Client: The target is an ATP-cone domain-containing protein from Clostridium, possibly just one domain of it.

Target sequence: MNVIKKNGRIQNFDESKIKVSILNASSSGSSLLNESDIKIIVEDVTKLLEKLRGSEQNTSSYEIMGAIINILKRDGFDEVISSYIGYKKE

Starting minibinder: SLALEMVPALEDVLRRIKKGRDVKRGESLLKLMNGKLKEMREDLRESVTEEDKRLIRTLIAGIEAVRKEAEEFLKEEQN

The two are predicted to dock like this:
Amino acid sequence: MNVIKKNGRIQNFDESKIKVSILNASSSGSSLLNESDIKIIVEDVTKLLEKLRGSEQNTSSYEIMGAIINILKRDGFDEVISSYIGYKKE
Amino acid sequence: SLALEMVPALEDVLRRIKKGRDVKRGESLLKLMNGKLKEMREDLRESVTEEDKRLIRTLIAGIEAVRKEAEEFLKEEQN
Repeated sequence: MNVIKKNGRIQNFDESKIKVSILNASSSGSSLLNESDIKIIVEDVTKLLEKLRGSEQNTSSYEIMGAIINILKRDGFDEVISSYIGYKKE
Repeated sequence: SLALEMVPALEDVLRRIKKGRDVKRGESLLKLMNGKLKEMREDLRESVTEEDKRLIRTLIAGIEAVRKEAEEFLKEEQN
């Protein structure tokens, strides 16, 4: 599965970038997500994206963000959601 | 698209802020939404597909509505 960037560039899907994004959002907020929480979130985000697009299809930065928000909300990490939405990406 | 979940997520955050009358968090949320809107307007200019443009326009509109509600909350709390 690959990621189509807003300018049309295609990059490999990279779970570690998702992990970093969630970790940085957690550090910026008042939330204390532990390593175990982040691992589960990343796994579930990946599973959700694969279900939606299949491993042969592309996803996008906005779709990944939506998946992360979906899993954070489902798992009760509401305090991280706004920090994640506001986290500035490269 | 799952990206649309950003809007109700922000609505939920604002709802909790208003319930608790948390002016400080309200101000932080407003600043956050202003920054996100700026980022999204840049993304709109860079987008190459009409599907992406449509999604981004929809998100901008939704966030602008939440921002208006946040501004009204903060104005009310100042009076």

Consultant: The structures and outcomes here are computed by a prediction model, not measured, so real binding may differ.

Client: What does L2W do to the binder?

Consultant: Predicted binding is weaker. Leu2, in the binder's first helix, rests against the target's Leu48, Leu52, Gly66 and Ala67. Tryptophan loses Ala67, and the binder's Glu5 eases away from target Asn70, suggesting that the ring is too bulky here.

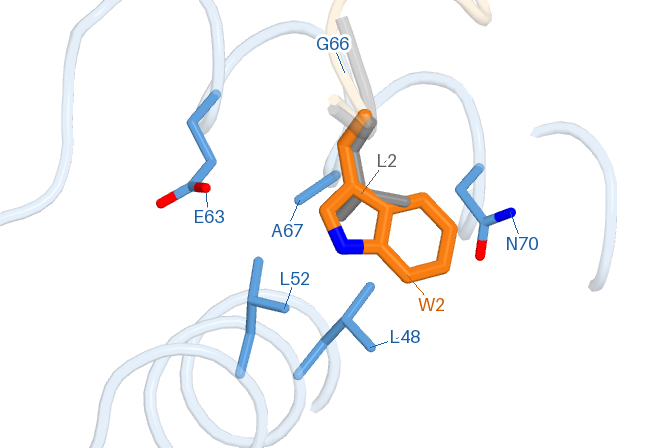
L2W beside target Leu48, Leu52, Gly66 and Ala67, with the old side chain gray, the new one orange and target residues blue. The close-ups each come from a single predicted structure, whose polar contacts are dashed; the text follows the consensus of the predictions, so the two can differ.

Client: And R25F, in the second helix?

Consultant: It weakens predicted binding. Arginine only grazes the target's Ser30, and phenylalanine only grazes its Ser82. Such faint contacts don't explain the loss.

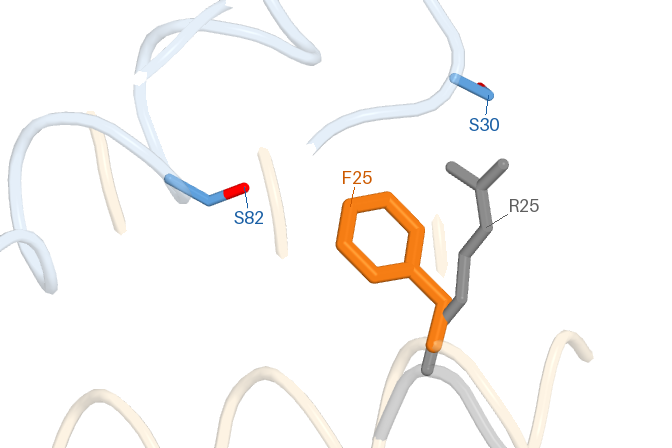
R25F with target Ser30 and Ser82.

Client: What about R16A?

Consultant: Predicted binding is about the same. The binder's Arg16 forms a salt bridge with target Asp78, while alanine makes no lasting contact. That charge pair appears dispensable, and the starting design remains the baseline.

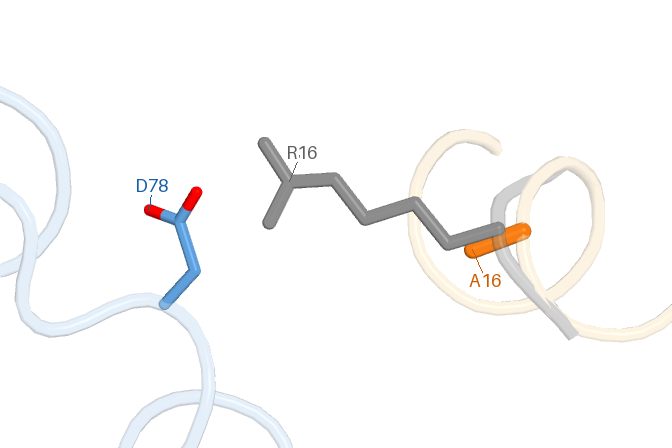
R16A with target Asp78.

Client: How does the mutant with D43N and L59K fare?

Consultant: Predicted binding is far weaker, and the model cannot place the binder reliably. In the baseline, Asp43 makes a salt bridge to target Lys6 and a hydrogen bond to target Tyr62, which Leu59 touches from the binder's third helix. Removing the acid or putting a charge beside the ring could each be responsible.

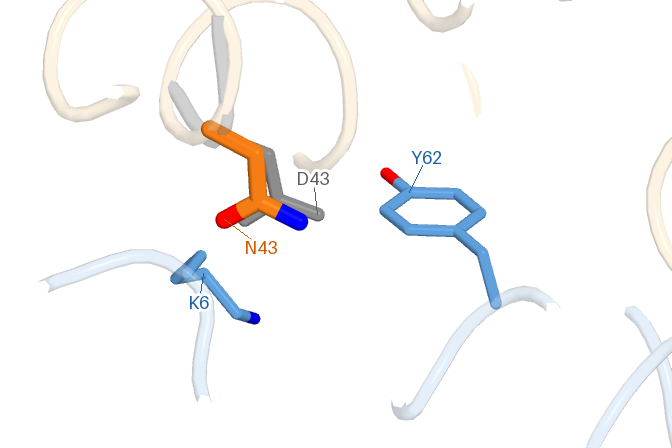
D43N, laid onto the baseline's pose, with target Lys6 and Tyr62.

Client: What if D43W comes with E46D?

Consultant: This too gives far weaker predicted binding and no dependable placement. The binder's Glu46 only brushes target Lys6 and Asn7, so losing Asp43's polar bonds is the likelier cause, though the mutations aren't separated.

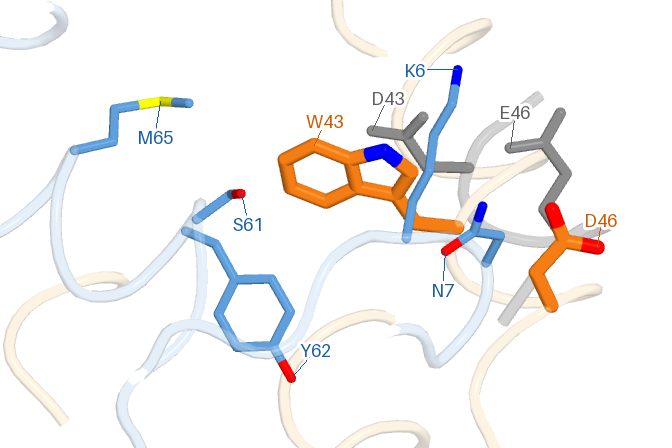
D43W and E46D with target Lys6, Asn7 and Tyr62.

Client: And A9I together with L59R?

Consultant: Predicted binding is much weaker, with the binder's position uncertain. Its Ala9 lightly touches target Ile69, Ile81 and Ile85, where isoleucine might crowd. Arginine replaces a hydrophobic neighbor of target Tyr62 with a charge. Either could do the damage.

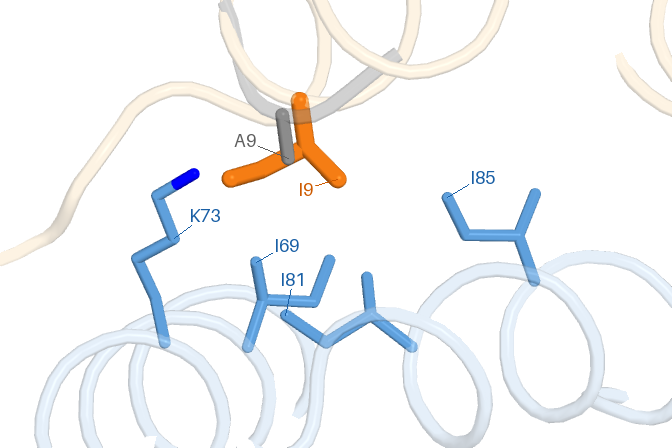
A9I with target Ile69, Ile81 and Ile85.

Client: How about A3I with D43F?

Consultant: The pair weakens predicted binding. The binder's Ile3 keeps alanine's contact with target Tyr62 and adds Met65. Phe43 still lies against target Lys6 and Tyr62, but without the salt bridge or hydrogen bond, and the binder's Leu59 leaves Tyr62. Hydrophobic contact seems a poor substitute for those bonds, although A3I may contribute.

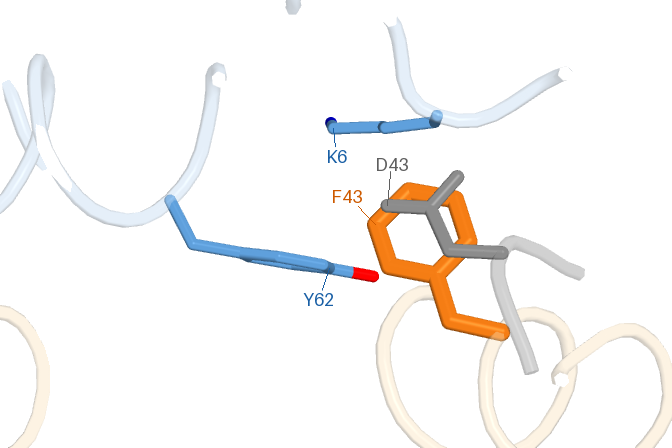
D43F with target Lys6 and Tyr62.

Client: What happens with L2N?

Consultant: Predicted binding is weaker. Of leucine's target partners, asparagine keeps only Gly66. The binder's first helix also loses contacts with target Asn70, Lys73 and Ser82, suggesting that a hydrophobic residue here helps seat the whole helix.

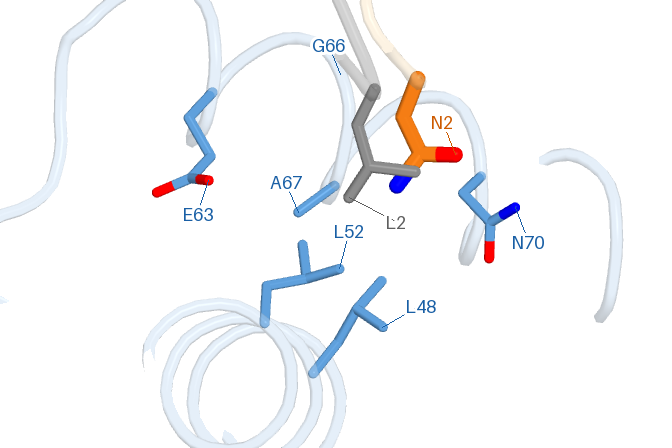
L2N with target Leu48, Leu52, Gly66 and Ala67.

Client: And V13I?

Consultant: Predicted binding is stronger, and this mutant becomes the baseline. Both side chains touch target Ser82, and isoleucine's extra carbon may fill the space better. Farther along the helix, the binder's Leu2 trades target Leu52 for Asn70, while its Glu5 gives up a hydrogen bond to Asn70 and settles against Gly66 and Ile69.

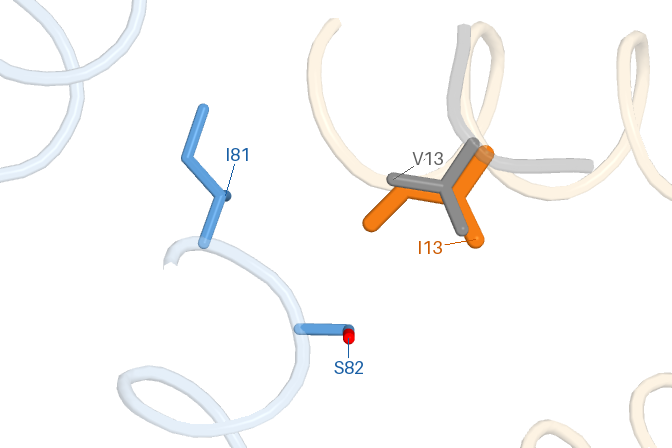
V13I with target Ile81 and Ser82.

Client: What does E5A do on that baseline?

Consultant: It leaves predicted binding essentially unchanged. Alanine touches target Gly66 and Ile69 just as glutamate does, so the acidic tip seems to add little. The baseline keeps Glu5.

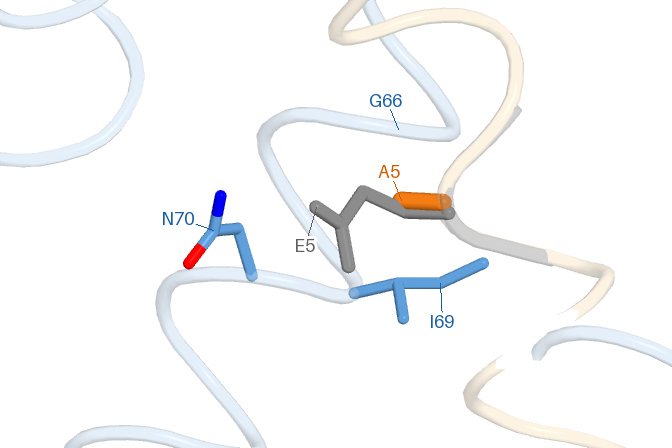
E5A with target Gly66, Ile69 and Asn70.

Client: What about K36Y plus E46F?

Consultant: Together they make predicted binding weaker. The binder's Tyr36 retains lysine's hydrogen bond to the backbone of target Ile85, but loses its packing with Met65 and Ile85. Phe46 gains firmer contact with target Asn7, yet the binder's Met6 leaves Ile69 and Ile85, and Asp43 loses its salt bridge. Either ring might disturb the fit.

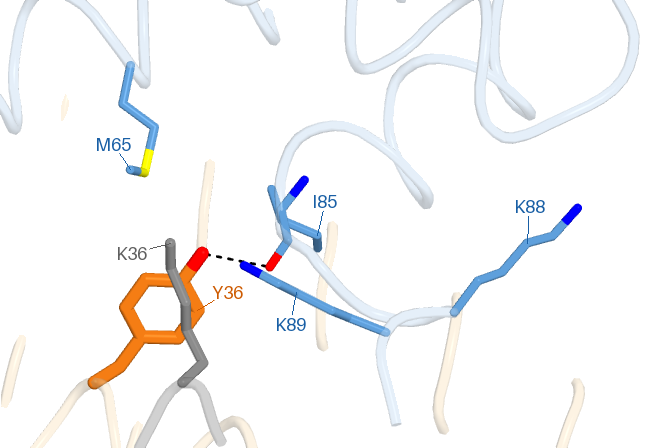
K36Y with target Met65 and Ile85.

Client: And D12Y?

Consultant: Predicted binding holds about level. The binder's Asp12 pairs with target Lys73, whereas tyrosine leans on target Asp78 and hydrogen-bonds to it. One polar contact apparently offsets the other, and Asp12 stays.

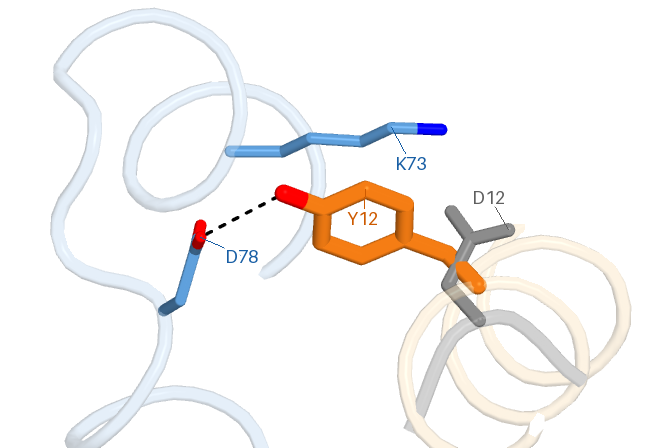
D12Y with target Lys73 and Asp78.

Client: How does L59E fare?

Consultant: Its predicted binding is weaker. Glutamate fails to keep leucine's contact with target Tyr62, and the binder's Lys36 loses target Met65. Taken with the lysine and arginine mutants, this suggests that either charge is unwelcome here, though only glutamate is tested alone.

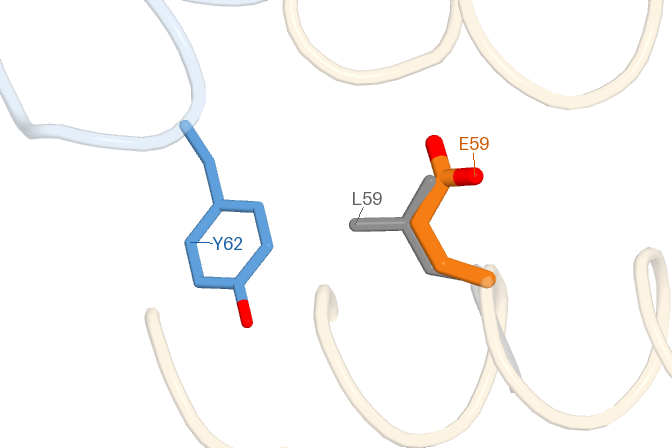
L59E with target Tyr62.

Client: What about L2F with E5Q?

Consultant: Weaker binding is predicted. The binder's Phe2 reaches target Leu52 and Gly66 but loses Ala67, while Gln5 only skims Gly66, Ile69 and Asn70. Tryptophan also loses Ala67, so a ring may sit badly here, but the glutamine could share the blame.

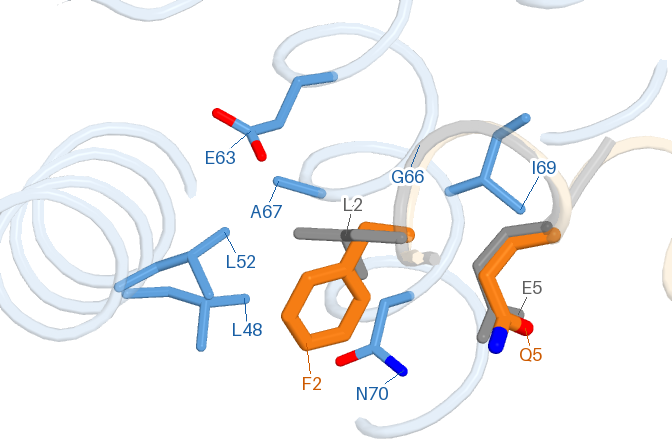
L2F and E5Q with target Leu48, Leu52, Gly66, Ala67, Ile69 and Asn70.

Client: And E11Q with M40F?

Consultant: Predicted binding is stronger, and both mutations enter the baseline. Binder position 11 has no regular target contact with either residue. Phe40 keeps methionine's contact with target Tyr62 and adds Met65. Nearby, the binder's Leu55 replaces Leu59 against Tyr62, and Lys36 leaves Met65. A ring covering this hydrophobic patch plausibly explains the gain, but M40F isn't tested alone.

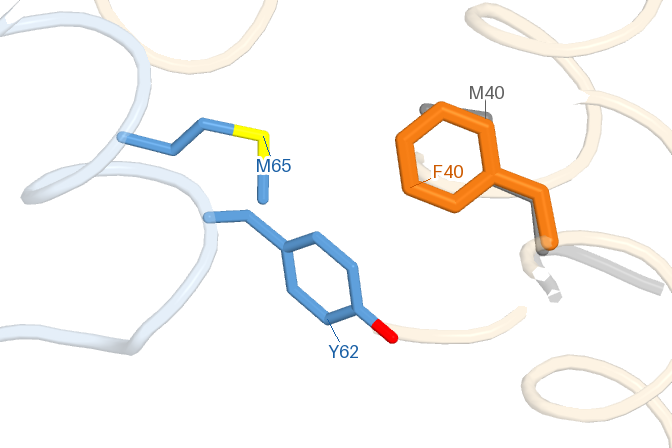
M40F with target Tyr62 and Met65.

Client: What does A3P with R16K do?

Consultant: Predicted binding hardly changes, so the baseline stands. Pro3, near the helix start where proline is often tolerated, keeps target Tyr62 and adds Glu63. Lys16 preserves the salt bridge to target Asp78, while the binder's Val48 loses target Asn7.

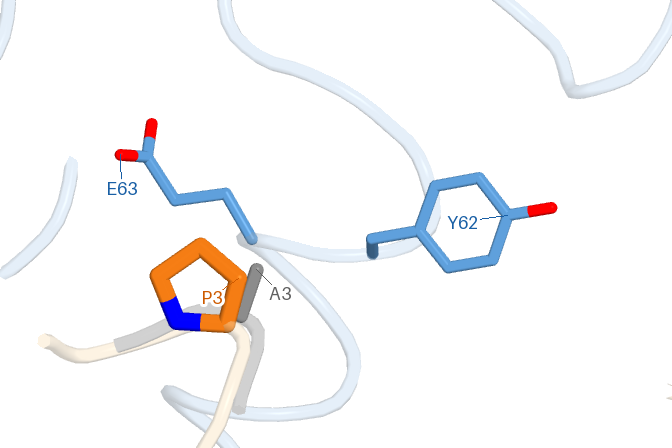
A3P with target Tyr62 and Glu63.

Client: Which design is best overall?

Consultant: The one carrying V13I, E11Q and M40F. Its predicted binding is far stronger than the starting design's, and its interface is modelled with confidence.

Final sequence: SLALEMVPALQDILRRIKKGRDVKRGESLLKLMNGKLKEFREDLRESVTEEDKRLIRTLIAGIEAVRKEAEEFLKEEQN

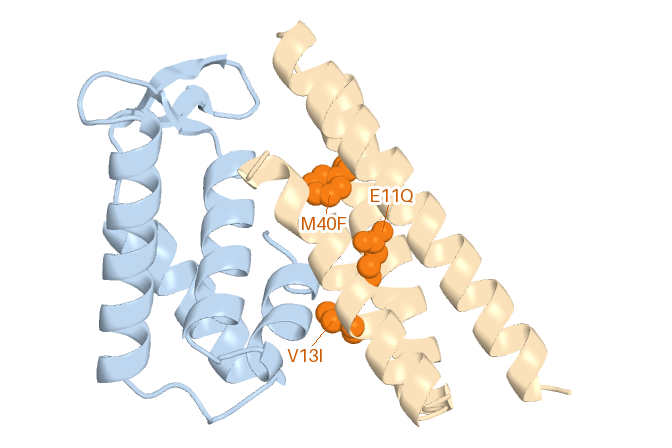
The final complex, with the target pale blue, the binder pale orange and side chains that differ from the start as orange spheres.

Client: So what does this target want from a binder?

Consultant: The predictions favor hydrophobic cover along its helices. Target Tyr62 is surrounded by the binder's Ala3, Phe40, Leu55 and Ile56, with Phe40 also reaching Met65. Leucine suits binder position 2, against target Leu48 and Ala67, and isoleucine suits position 13, against Ser82. The binder's Met6, Leu10 and Leu32 gather around target Ile85, though no mutant tests them.

Among polar contacts, the predictions favor keeping the binder's Asp43 for target Lys6 and Tyr62, and Lys36 for Ile85, although both are only changed alongside other mutations. The charges at binder positions 5, 12 and 16 look replaceable. They argue against aromatic rings or asparagine at position 2, phenylalanine at 25, a charge at 59, and giving up the acid at 43.